A minibinder for an Inovirus Gp2 family protein

The target, an Inovirus Gp2 family protein from Enterobacterales: MNADDIIGSYGPLNPDYLNRMTKTIQAALKEHPRTFALRVDLRLPDDILARTDPALISRFMDSLKAKLKADLAKKESEGKRVHPSTLRYVWVREFNEQEDKKHYHVLLLLNKDAYAFLGDYRQQTGNLAALITQAWLSALGINDERYQSLTYFPKNPCYYLNIKMLDTDGVYAKLMTRVSYLAKERSKISADGERNFGCSHR

The starting binder, 79 residues long: MTQDEKDAAELARLSPRSKAILGDHARLVRIAGLNPDKLPNSVKQILTGFYGSEKKAEVVFRLLRVFMQQQDAQQQQQQ

In silico complex, binder last:
């Protein structure tokens, strides 16, 4: 197999998405030298409202920020040691094959010193998964625990980055590989006026 | 002939499409703050993820390294 055949098996990337995703990760590591990066998929219910709500992903991010702030404030009031965590994120919107349902592929970036465990949404405390799920249901306007499955944590969703170990522990390379997958060219649907990509600005 | 000279000759023979894809790889590596000479293991691991084979990743790594060196040399001449 010659070099042209090998290289040619790779698909094109969206260079703007890639640049912005990578800069967001670097900003997280600059502020939080131990960064917890978390993949989550956000799904919509089977009804047709998904196409008509352009503010949905922004409401999710605002709700999650508020829930994290409240969670840390509560831990501090209980006398626990608390580390601040700036929430950073990257998201890509994707539609199913019929182009009538959308999904959000999200990368969340947190201070590992504040949040190191995803948790089990069925547990009571320290449960980041429950906070994320409640933020998504709140953004959807759903007050019904039967819809908890609308958040989905894919296989191996957690990446524990250390700025001092980027070349040696392999975690950064695995994350950058996953970031490139999110940046690959996909079907572009803009009929509802929503963007297909977004990220933290700071 | 050195390995670098062999790799540069192979790079020159690549199709325009393959050179464009190497450009995508170089863009990723640079904005990630990586360098194939200084941080080769991270770059090789990324390429292994892309191509599903350490053997294939090694071929691409050698060509990408020379490709990026040639780009860097052109940048310095323009400054």

The site joins the target's N-terminal region, M1 to Q26, with a later stretch from L166 to S180. Its nonpolar side chains include I6, I7, L18 and M176, accompanied by the rings of Y10 and Y172 and by polar D4, N19, T22 and D167. The binder meets this surface with helices 2, 3 and 4 and the adjoining loops.

Nothing here is measured in a laboratory: the structures are predicted, and each effect is judged by a computed interface score. Each mutant is made from and compared with the reference, the best design so far.

The first mutant combines R17->Q and L22->Y in helix 2 and is far inferior by the score. In the starting binder, R17 hydrogen-bonds to the backbone of target G8, and L22 rests against target I7. The mutant cannot be placed reliably on the target. Glutamine may be too short or tyrosine too bulky, but their effects cannot be separated.

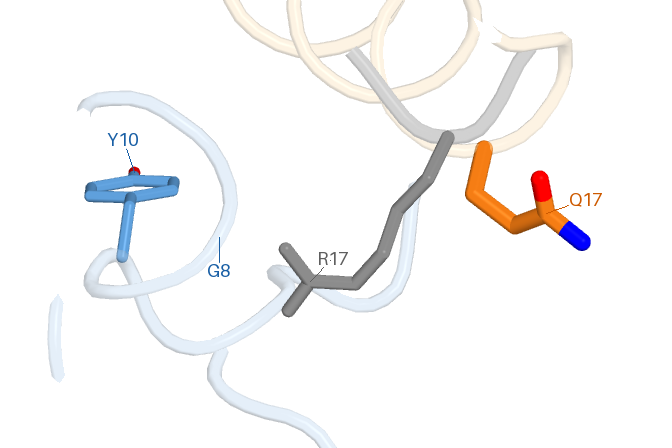
Binder R17->Q near target G8 and Y10, with the old side chain gray, the new one orange and target residues blue. In every panel, a dashed line is a polar contact in that particular model; some don't hold up in repeat predictions, and the text doesn't count them.

F50->M, in helix 3, is far superior by the score and becomes the reference. Phenylalanine lies against target Y10, T177 and S180, and methionine keeps Y10 and S180. Binder I46 gains a backbone hydrogen bond to target T177, while binder I21 moves from target Y10 to G11 and P12. Binder R17 loses its hydrogen bond and H25 its packing against target Y10. The flexible, unbranched methionine may let both helices settle in a way that a rigid ring prevents.

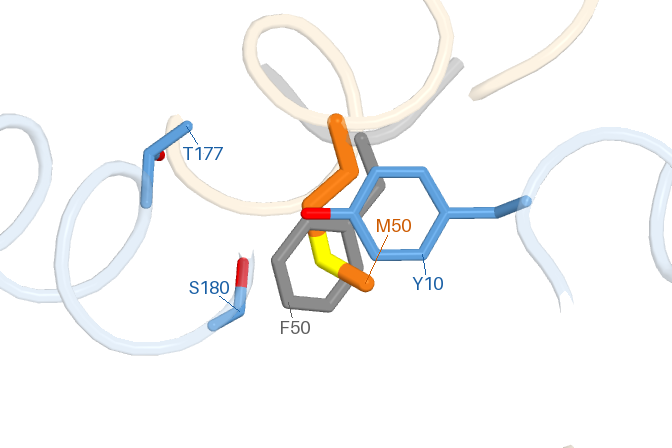
Binder F50->M with target Y10, T177 and S180.

One turn away, I46->F scores as greatly inferior. Isoleucine touches target A173 and M176 and bonds through its backbone to T177, whereas phenylalanine retains only M176. Binder I21 also returns to target Y10, and binder D24 loses a hydrogen bond to the backbone of target L13. The ring is probably too large for this close approach between helices.

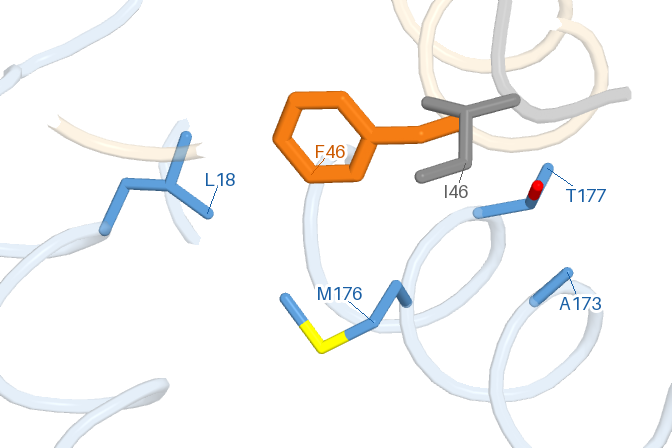
Binder I46->F with target L18, A173, M176 and T177.

Pairing H25->L in helix 2 with M50->L gives a mutant that is much inferior by the score. Binder H25 only grazes target Y10 and L13, and its replacement makes no lasting contact. Binder L50 keeps target Y10 but exchanges S180 for T177, and the backbone bond from binder I46 disappears. A branched side chain may seat helix 3 less well, although either change could be responsible.

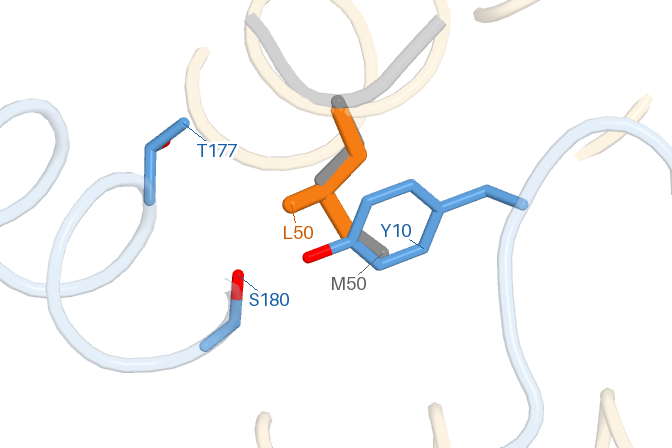
Binder M50->L with target Y10, T177 and S180.

E10->D in helix 1 and L28->I in helix 2 are together far inferior by the score. Shortening binder E10 removes a faint contact with target A3. Binder I28 still meets target L18 and adds M176, but binder I21, D24 and R27 lose contacts with target P12, L13 and P15, respectively. Branching closer to the backbone may displace helix 2, though this pair does not isolate that effect.

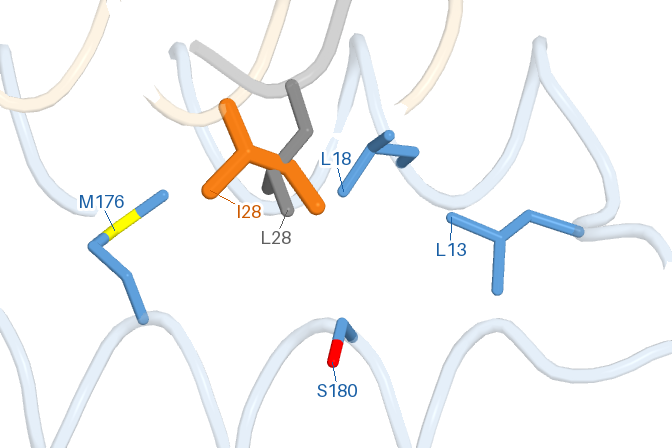
Binder L28->I with target L13, L18, M176 and S180.

The loop change L39->K is about level with the reference by the score and is not kept. Like leucine, lysine lies against target D167, and it adds a salt bridge there. Elsewhere, binder I31 loses its backbone hydrogen bond to target Q26. The ion pair may do little more than repay the cost of taking water from two charged groups.

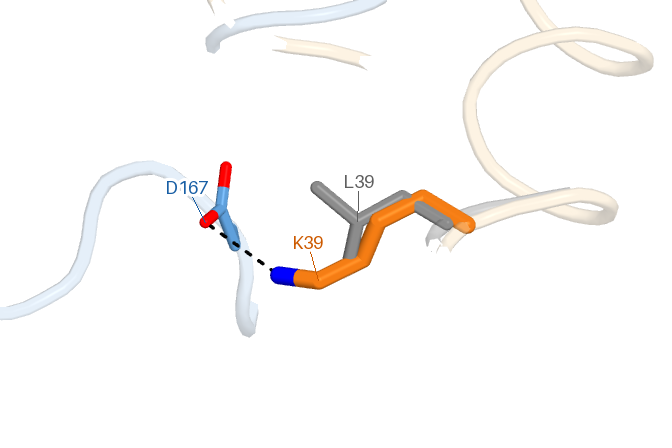
Binder L39->K with target D167.

With Y51->D in helix 3, the design is far inferior by the score. Tyrosine covers target I6, I7 and Y10, while aspartate finds no consistent partner. Contacts shift further away too, and those of binder I31 with target N19 and binder L39 with target D167 are lost. A short, charged side chain appears unable to replace a ring on this largely nonpolar patch.

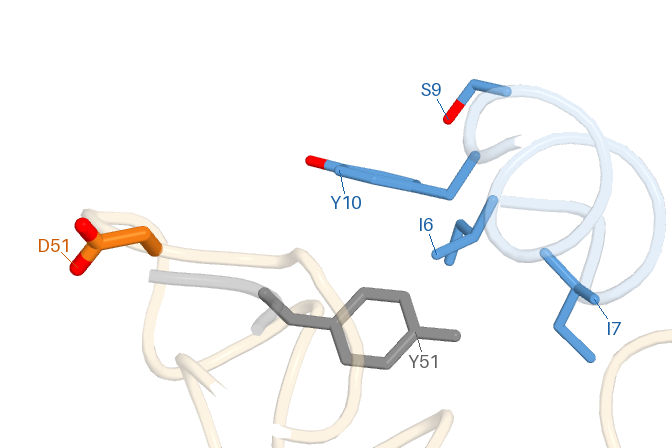
Binder Y51->D with target I6, I7, S9 and Y10.

The mutant carrying R17->P and I31->K, at opposite ends of helix 2, is greatly inferior by the score. In the reference, R17 merely brushes target G8, G11 and P12, while I31 contacts target N19 and T22 and bonds through its backbone to Q26. No dependable arrangement is predicted for the mutant complex, so new contacts offer no explanation. Proline might distort the helix, or lysine might bring an unpaired charge into the interface.

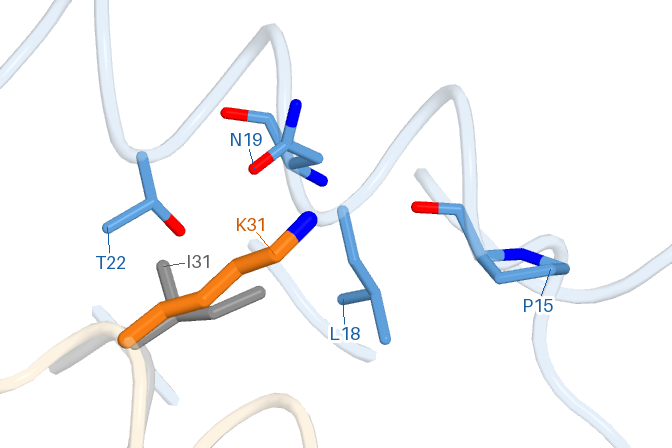
Binder I31->K, laid onto the earlier design's pose, with target P15, L18, N19 and T22.

Combining the loop change S15->P with D24->Y in helix 2 is much inferior by the score. Binder S15 hydrogen-bonds to target D4 through both backbone and side chain. Proline stays in contact but has neither an amide hydrogen nor a hydroxyl to donate. Binder Y24 spreads over target P12, L13 and P15, yet lacks aspartate's bond to the L13 backbone. Both changes trade hydrogen bonds for packing, and either trade may account for the decline.

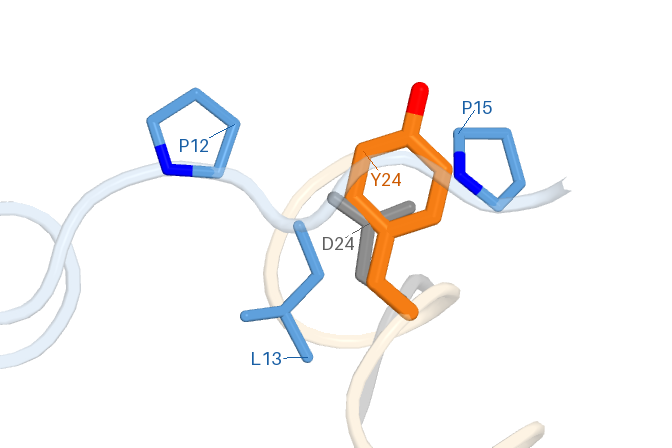
Binder D24->Y with target P12, L13 and P15.

L39->N is superior by the score and joins M50 in the reference. Asparagine preserves leucine's contact with target D167 and adds a hydrogen bond to it, and binder S42, in helix 3, now bonds to that aspartate too. Since lysine's salt bridge brings no clear gain, the advantage seems to lie in the geometry of a short amide that lets its neighbor take part.

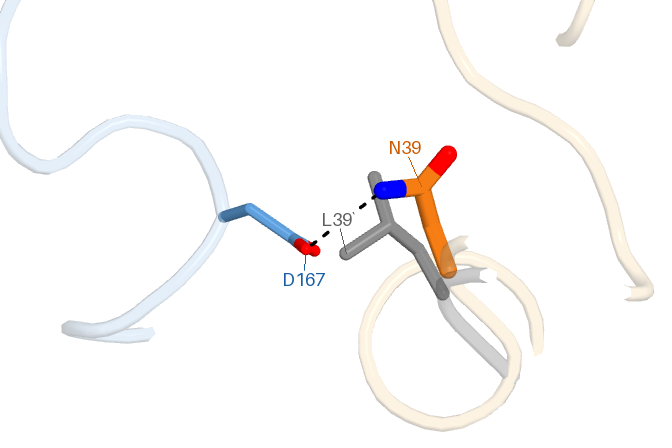
Binder L39->N with target D167.

Q71->E, in helix 4, is roughly equivalent by the score, and the reference stands. Neither side chain makes a persistent contact with the target, which probably explains why the added charge matters so little.

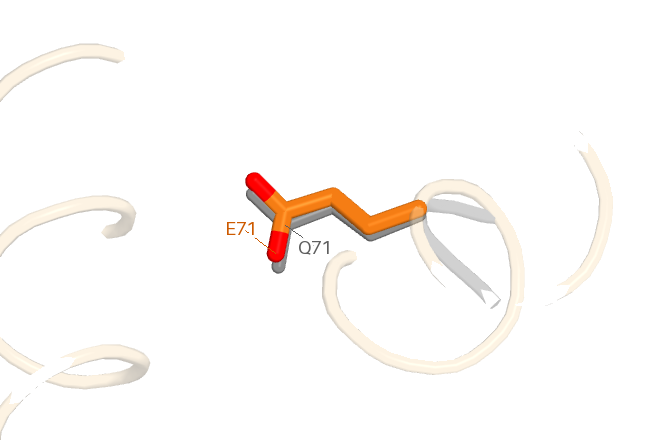
Binder Q71->E, with no target residue near enough to draw.

A mutant with L28->I and N39->H proves far inferior by the score. Binder I28 keeps target L18 and adds L13, while binder I21 loses target P12, as in the earlier I28 mutant. Binder H39 remains against target D167, but the hydrogen bonds from positions 39 and 42 are gone. A shifted helix 2, the lost polar pairing or both could be the cause.

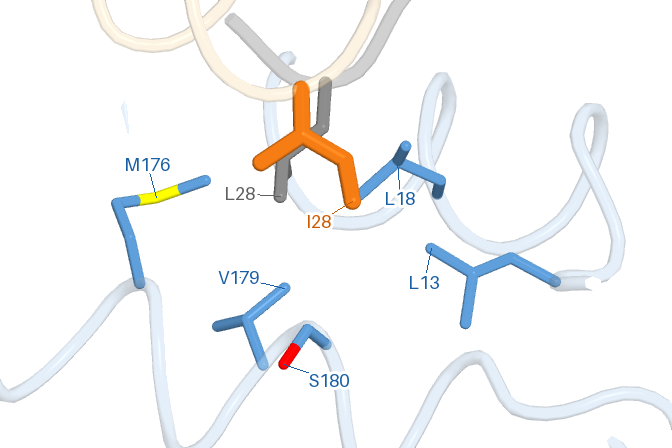
Binder L28->I with target L13, L18, M176, V179 and S180.

By the score, I21->H in helix 2 is greatly inferior. Isoleucine fits against target I7, G11 and P12, where a helix gives way to a loop. With histidine, the binder's placement becomes uncertain. A flat, polar ring presumably suits this small nonpolar surface poorly.

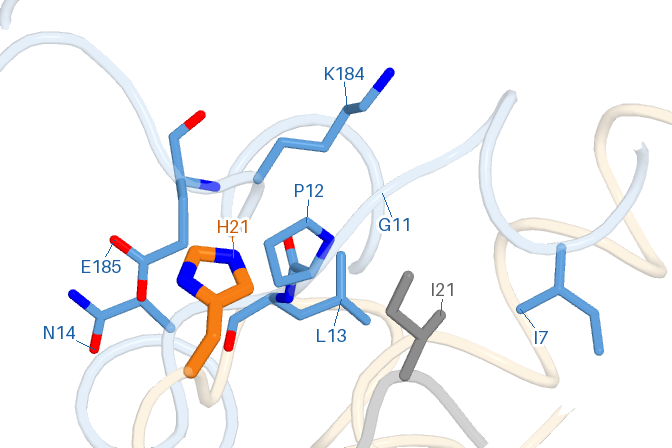
Binder I21->H, laid onto the earlier design's pose, with target residues including I7, G11, P12 and L13.

N39->H together with M50->L is much inferior by the score. Histidine again touches target D167 without asparagine's hydrogen bond, and leucine again keeps target Y10 but loses S180. Binder I21 slips from target G11 and P12 back to Y10, as in the starting design. This suggests that the seating gained with methionine is undone, although neither change is tested alone.

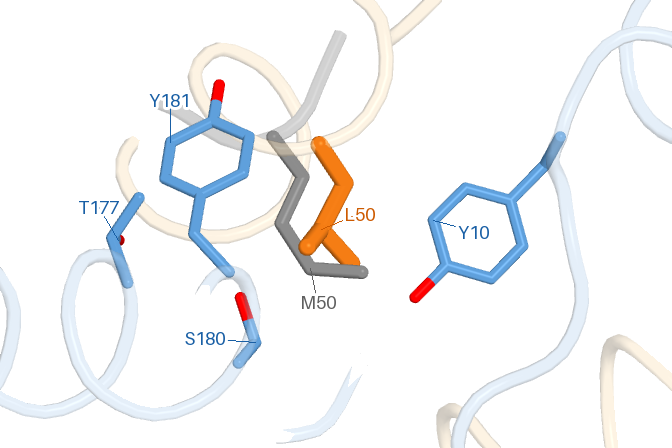
Binder M50->L with target Y10, T177, S180 and Y181.

I31->N in helix 2 with Q77->R in helix 4 is superior by the score, and both changes are kept. Where isoleucine leans on target N19 and T22, asparagine hydrogen-bonds to both, though the backbone bond to target Q26 is lost. Binder R27 also gains a hydrogen bond to target N19. Binder position 77 has no lasting target contact before or after. The polar match at position 31 is thus a plausible explanation, but a contribution from arginine cannot be excluded.

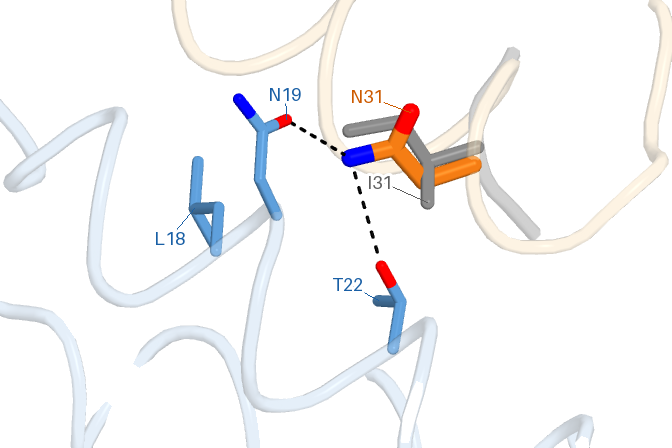
Binder I31->N with target L18, N19 and T22.

The best design carries I31->N, L39->N, F50->M and Q77->R. It is far superior to the start by the score, and its interface is predicted with confidence.

Its sequence: MTQDEKDAAELARLSPRSKAILGDHARLVRNAGLNPDKNPNSVKQILTGMYGSEKKAEVVFRLLRVFMQQQDAQQQRQQ

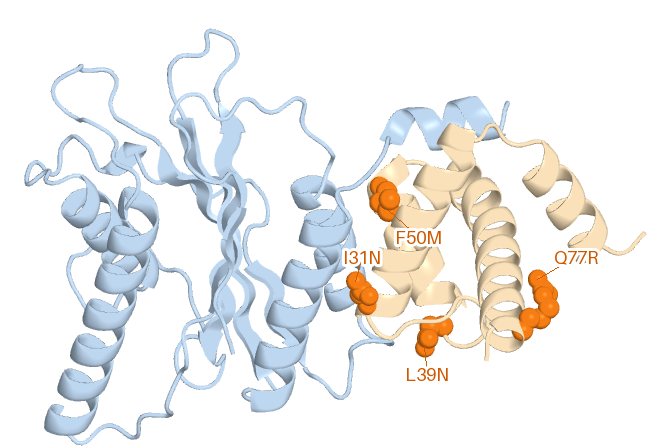
The whole final complex, with the target pale blue, the binder pale orange and side chains that differ from the start as orange spheres.

For this target, the predictions favor closely fitted nonpolar side chains supported by short hydrogen-bonding ones. Single changes give the firmest evidence: aliphatic I21 against target I7, G11 and P12; compact I46 against target A173 and M176; flexible M50 against target Y10 and S180; aromatic Y51 over target I6, I7 and Y10; and the amide of N39, joined by binder S42, at target D167. Paired changes give more tentative support to binder S15 at target D4, binder D24 at the target L13 backbone, binder L28 on target L18, and binder N31 at target N19 and T22.

In the binder, the predictions disfavor phenylalanine at 46 or 50, histidine at 21 and aspartate at 51. Less certainly, they argue against proline at 15 or 17, isoleucine at 28, histidine at 39 and leucine at 50. Extra bulk or an opposite charge is not enough by itself: the favored side chains fit their own patch while letting neighboring contacts form.